# Reading an antibody interface with an archaeal TIGR04076 family protein

The target, a TIGR04076 family protein from Archaea: MVSFRITVVKVFEPKDVIGKDFIRTNGEPIPKCPFLEETQKFLVDEMLTQPEGFCPHAWYGIFKEIWMLRNGNGYPDWTGENTLFATCPDGIRPVCFKIEKLDHK

The starting antibody Fv, numbered sequentially along each chain: VH: QVQLVQSGAEVKKPGASVKVSCKGSGYTFTDHFIHWVRQAPGQRLEWIGEINPEFVKARYNQKFKGRVTLTVDISASTAYMELSSLRSEDTAVYYCAREDKERPAFDIWGQGTLVTVSS VL: DVVMTQSPLSLPVTPGEPASISCRSSQSFPSPVQLLYFNWYLQKPGQSPQLLIYGVSNRYSGVPDRFSGSGSGTDFTLKISRVEAEDVGVYYCMQSLNNKPTFGQGTKVEIK

Every structure here, and the effect of every mutation, is inferred from computational prediction rather than measured.

## CDR-H3, CDR-H1 and CDR-L1

Q: Heavy Pro104 and light Tyr37 both rest against target Leu43. What happens with heavy P104A + light Y37F?

A: The variant underperforms the starting design in silico, and no reliable pose emerges. Losing proline's packing and rigidity may be responsible, but the two mutations cannot be separated here.

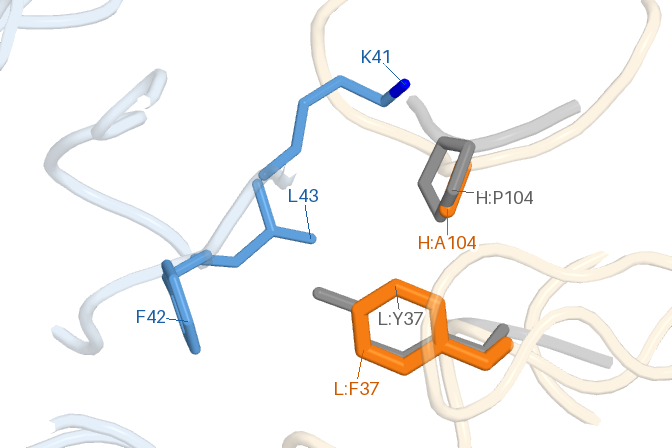
Heavy P104A + light Y37F near target Lys41, Phe42 and Leu43, with old side chains gray, new ones orange and target residues blue. Dashes in these pictures mark polar contacts in a single prediction; the text goes by what most predictions agree on, which may be fewer bonds.

Q: Heavy Phe33 lies against target Thr7, Thr39 and Lys41. How does heavy F33L fare?

A: It is computed to be strongly unfavorable, leaving the antibody's placement uncertain. Leucine is also hydrophobic, but probably cannot cover the threonines and the lysine's hydrocarbon stem as a flat ring does.

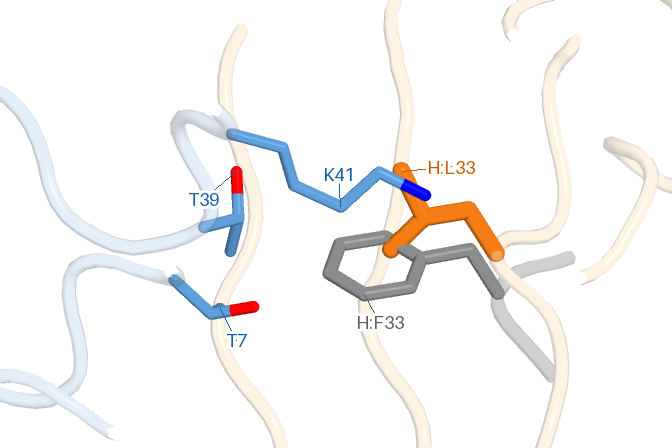
Heavy F33L beside target Thr7, Thr39 and Lys41.

Q: Light Leu36 touches target Val2 and Leu43. What follows when light L36G removes its side chain?

A: The prediction is essentially unchanged, and the start remains the running best. Glycine makes no consistent target contact, so leucine's packing seems to contribute little.

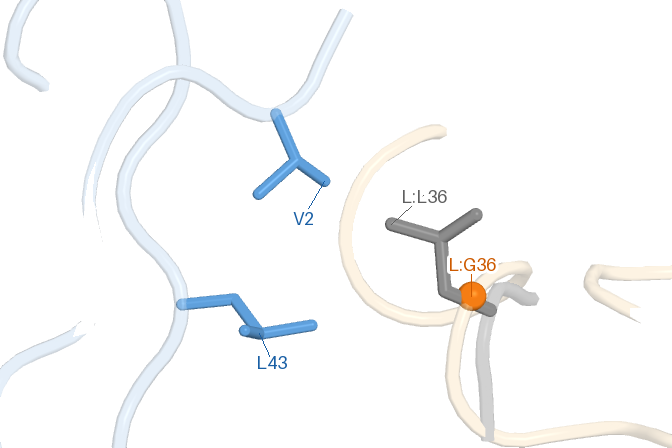
Light L36G near target Val2 and Leu43.

## The heavy chain at target Lys98 and Lys41

Q: Heavy Glu54 forms a salt bridge with target Lys98. What does heavy E54A do?

A: It underperforms by a wide margin in silico, with no dependable pose. Alanine presumably leaves the lysine's positive charge without its partner.

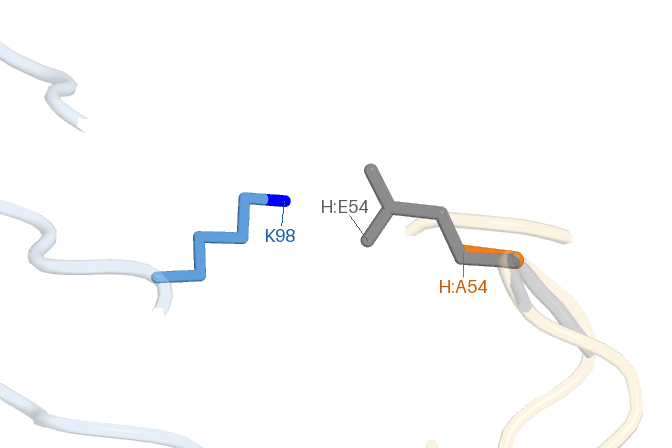
Heavy E54A opposite target Lys98.

Q: Heavy Asn52 only grazes target Thr7 and Thr39. What about the longer, charged side chain of heavy N52R?

A: The computed effect is very unfavorable, and the complex is poorly defined. Arginine may be too bulky here, or repelled by the target's lysines.

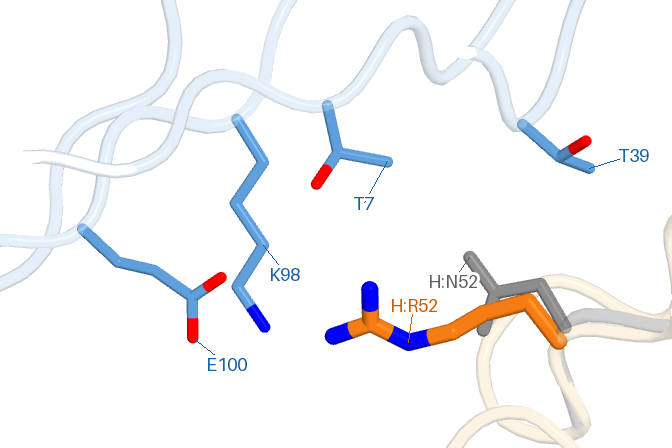
Heavy N52R among target Thr7, Thr39, Lys98 and Glu100.

Q: Heavy Glu54 pairs with target Lys98, while the backbone of heavy Lys101 hydrogen-bonds to target Arg5. How does heavy E54Q + K101H compare?

A: It underperforms in silico and cannot be placed with confidence. Glutamine keeps glutamate's shape without its charge, so the alanine result suggests a shared cause, though heavy His101 may contribute.

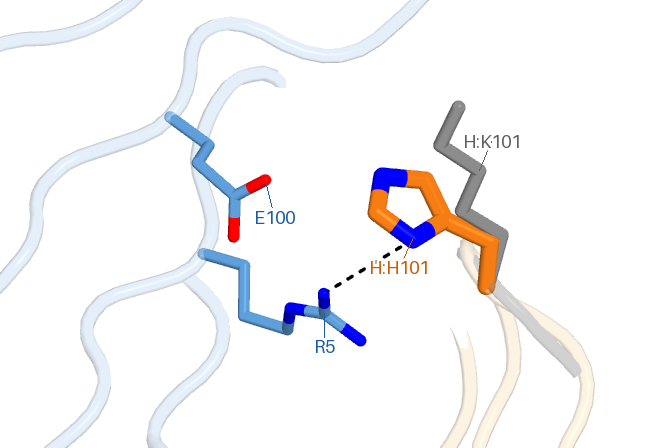
Heavy K101H near target Arg5 and Glu100.

Q: Heavy Glu99 makes a salt bridge to target Lys41. What comes of heavy E99T?

A: This mutation is computed to be highly unfavorable. No trustworthy pose results, but a short, neutral threonine is unlikely to replace the charge pair.

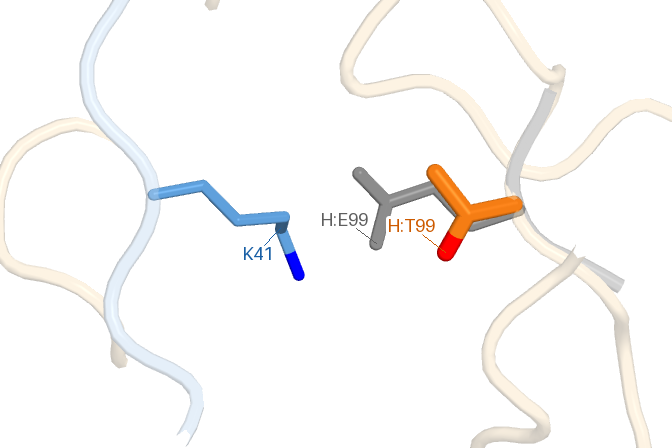
Heavy E99T near target Lys41, with the variant laid onto the earlier design's pose.

## CDR-L1 and the heavy-chain glutamates

Q: Return to light Leu36, against target Val2 and Leu43. What does light L36H bring?

A: It outperforms the start in silico and becomes the running best. Histidine packs against target Val2 alone in this model. Heavy Glu102 gains a hydrogen bond to the backbone of target His104, and light Val33 leaves target Asp45. A polar ring may suit this spot, although the contacts offer no clear explanation.

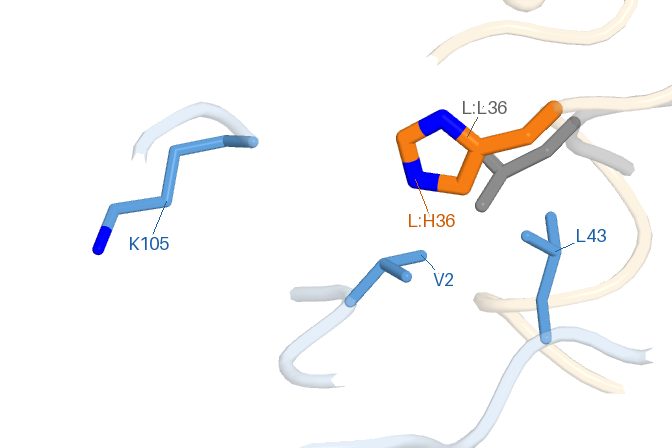
Light L36H with target Val2, Leu43 and Lys105.

Q: Heavy Glu54 and Glu99 pair with target Lys98 and Lys41, respectively. What is the effect of heavy E54R + E99D?

A: The variant greatly underperforms the running best in silico, and its pose is unresolved. Arginine would face a like charge and aspartate has less reach; either could be responsible.

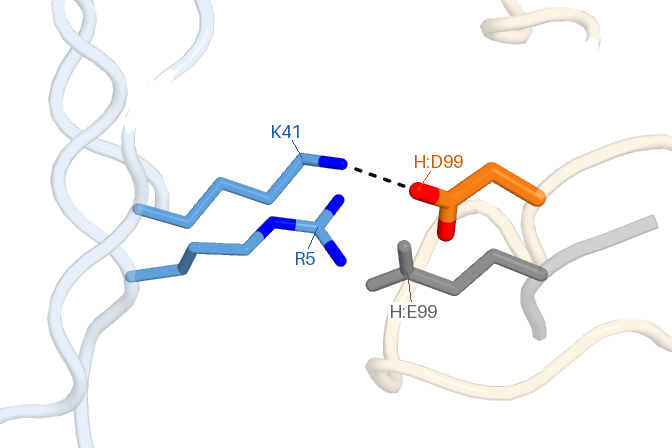
Heavy E99D near target Arg5 and Lys41.

Q: Light Pro30 brushes target Glu52, and light Tyr37 sits on target Leu43. How does light P30K + Y37F turn out?

A: The pair is computed to be favorable, and both mutations join light His36 in the running best. Light Lys30 still only brushes target Glu52, and light Phe37 stays on target Leu43. Heavy Glu99 and light Asn99 now pack against target Lys41, while the bond to target His104 disappears.

Longer-range charge attraction or a less polar ring might help. Light Y37F appeared earlier with heavy P104A, which casts suspicion on that partner without isolating it.

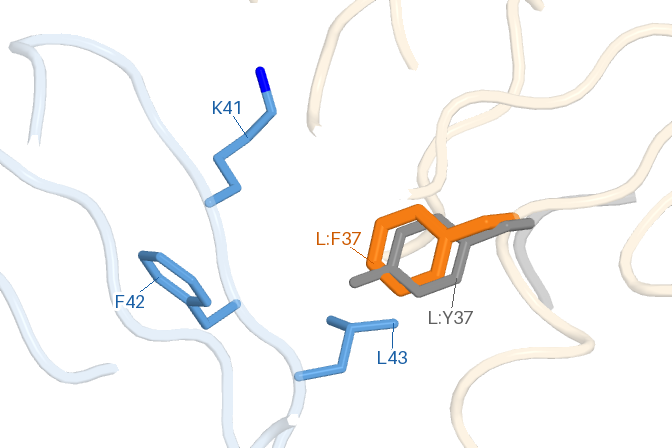
Light Y37F beside target Lys41, Phe42 and Leu43.

## The target's loops and Leu43

Q: Heavy Lys57 packs and forms a salt bridge with target Glu38, close to the like charge of target Lys10. What does heavy K57R change?

A: It is computed to be about neutral and is not kept. Arginine preserves those interactions and adds a hydrogen bond to the backbone of target Val9, perhaps offset by heavy Arg59 losing its packing on target Thr39.

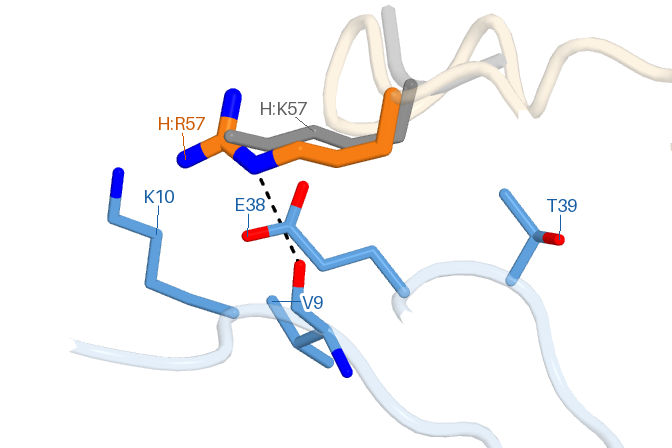
Heavy K57R among target Val9, Lys10, Glu38 and Thr39.

Q: Heavy Glu102 leans on target Leu102 and hydrogen-bonds to the backbone of target Asp103. Where does heavy E102A land?

A: In silico, it underperforms. Alanine scarcely reaches target Leu102 and cannot make the hydrogen bond, suggesting that length and a polar tip are useful here.

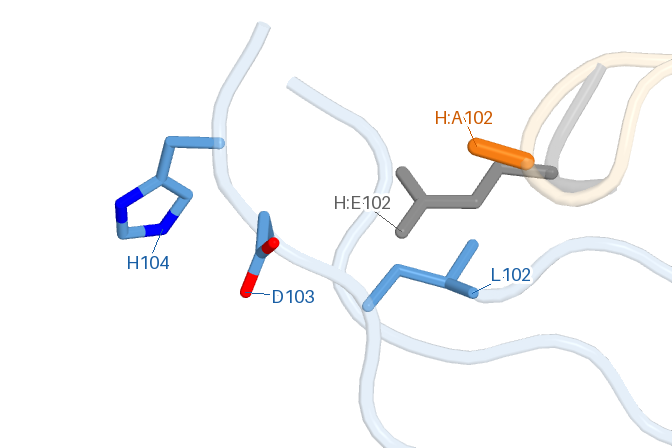
Heavy E102A near target Leu102, Asp103 and His104.

Q: Light Val33 currently contacts target Leu43. What results from light V33W?

A: It is computed to be markedly unfavorable, with no convincing pose. Tryptophan's large ring may crowd the target or distort CDR-L1.

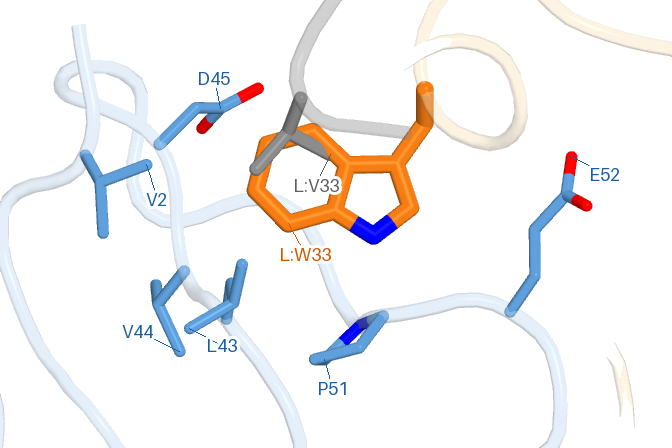
Light V33W near target Val2, Leu43, Asp45 and Glu52.

## CDR-H2 and the light-chain loops

Q: Heavy Glu50 packs against and hydrogen-bonds to target Thr39, and forms a salt bridge with target Lys41. How does heavy E50T do?

A: It underperforms the running best in silico. Threonine only skims target Thr39, and losing both polar interactions probably outweighs light Val33's renewed contact with target Asp45.

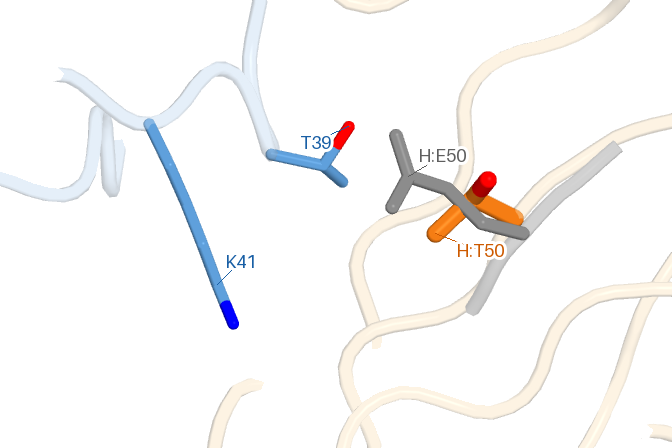
Heavy E50T opposite target Thr39 and Lys41.

Q: Heavy Lys57 pairs with target Glu38, and light His36 now touches target Val2 and Leu43. What about heavy K57H + light H36L?

A: The combination is computed to be strongly unfavorable. Heavy His57 still touches target Glu38 and bonds to the backbone of target Val9, but loses the salt bridge. Light Leu36 contacts only target Val2.

Elsewhere, some packing on target Thr39, Lys41 and Leu43 is lost, while light-chain contacts with target Asp45 and Glu52 appear. Removing the charge and undoing an earlier gain may both matter.

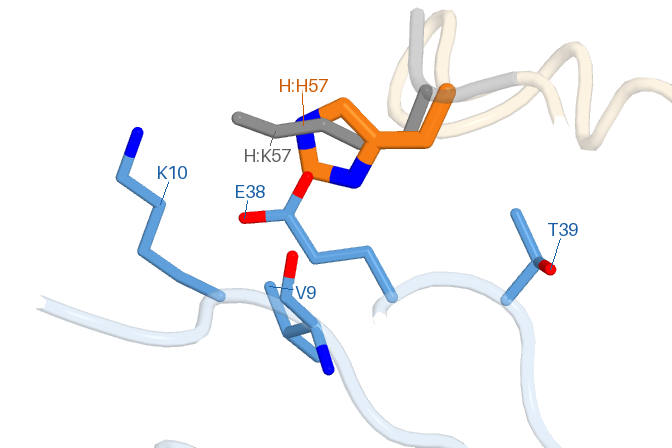
Heavy K57H among target Val9, Lys10, Glu38 and Thr39.

Q: Heavy Arg59 lies against target Glu37 and Thr39, hydrogen-bonding to the latter. What follows from heavy R59N?

A: The variant outperforms the running best in silico and replaces it. Heavy Asn59 retains only the packing on target Thr39. Light Asn99 trades its contacts with target Lys41 for hydrogen bonds to target Glu37 and Thr39, and light Val33 regains target Asp45. The smaller side chain plausibly makes room for CDR-L3.

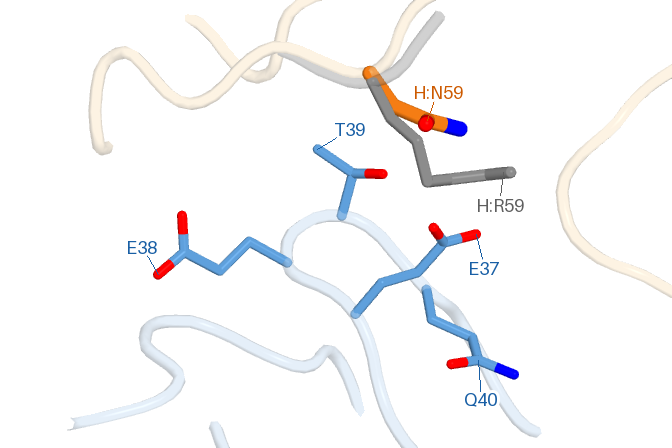
Heavy R59N along target Glu37, Glu38, Thr39 and Gln40.

Q: Heavy Glu50 still engages target Thr39 and Lys41. What happens with heavy E50D, the same charge on a shorter stem?

A: It underperforms severely in silico. Aspartate hardly meets target Thr39 and makes no salt bridge, and the light-chain contacts just gained vanish. Charge apparently needs enough reach to be useful here.

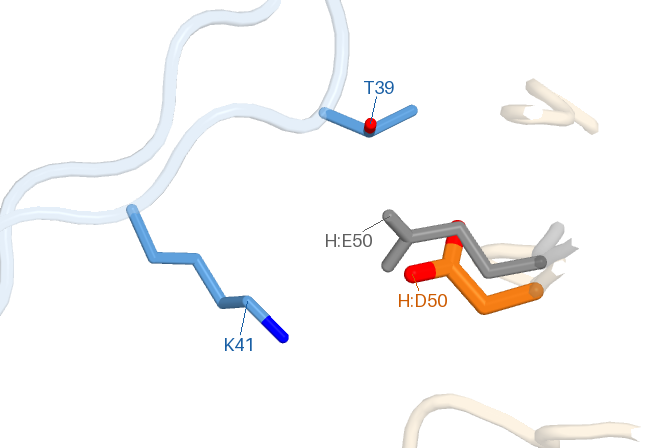
Heavy E50D opposite target Thr39 and Lys41.

Q: Light Val33 now rests on target Asp45, and light Phe37 on target Leu43. How does light V33P + F37L fare?

A: The computed result is very unfavorable. Proline keeps the contact with target Asp45, but leucine barely reaches target Leu43. The heavy chain loses some packing on target Glu38, Thr39 and Leu102, although heavy Glu99 gains a salt bridge to target Arg5. A stiffer loop or the missing ring could shift the whole interface.

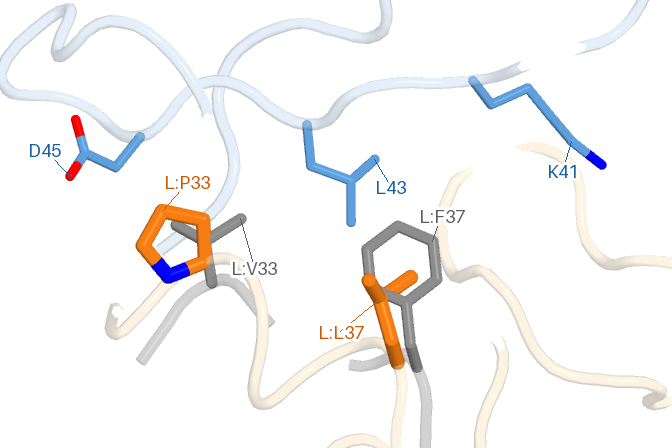
Light V33P + F37L near target Lys41, Leu43 and Asp45.

## The whole interface

The overall best design carries heavy R59N + light P30K + light L36H + light Y37F. It far outperforms the start in silico, and its interface is predicted with moderate confidence.

Its sequence: VH: QVQLVQSGAEVKKPGASVKVSCKGSGYTFTDHFIHWVRQAPGQRLEWIGEINPEFVKANYNQKFKGRVTLTVDISASTAYMELSSLRSEDTAVYYCAREDKERPAFDIWGQGTLVTVSS VL: DVVMTQSPLSLPVTPGEPASISCRSSQSFKSPVQLHFFNWYLQKPGQSPQLLIYGVSNRYSGVPDRFSGSGSGTDFTLKISRVEAEDVGVYYCMQSLNNKPTFGQGTKVEIK

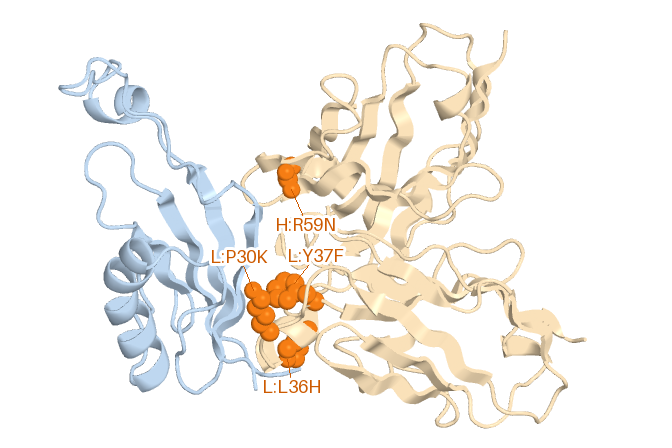
The final complex, with the target pale blue, the binder pale orange and side chains that differ from the start as orange spheres.

The predictions favor glutamates facing the target's lysines: heavy Glu50 and Glu99 at target Lys41, and heavy Glu54 at target Lys98. They also favor heavy Glu102 reaching the backbone of target Asp103, and probably a positive charge at heavy 57, where lysine and arginine serve about equally against target Glu38.

Aromatic rings supply much of the modelled packing. Heavy Phe33 covers target Thr7, Thr39 and Lys41, and light Phe37 covers target Leu43, although it is never mutated alone. Heavy Phe55 lies on target Val9, Phe85 and Lys98 but is untested. Nearby, the predictions prefer histidine at light 36 and a compact asparagine at heavy 59.

They argue against neutralizing or shortening those glutamates, replacing heavy Phe33 with leucine, and introducing bulky residues such as arginine at heavy 52 or tryptophan at light 33.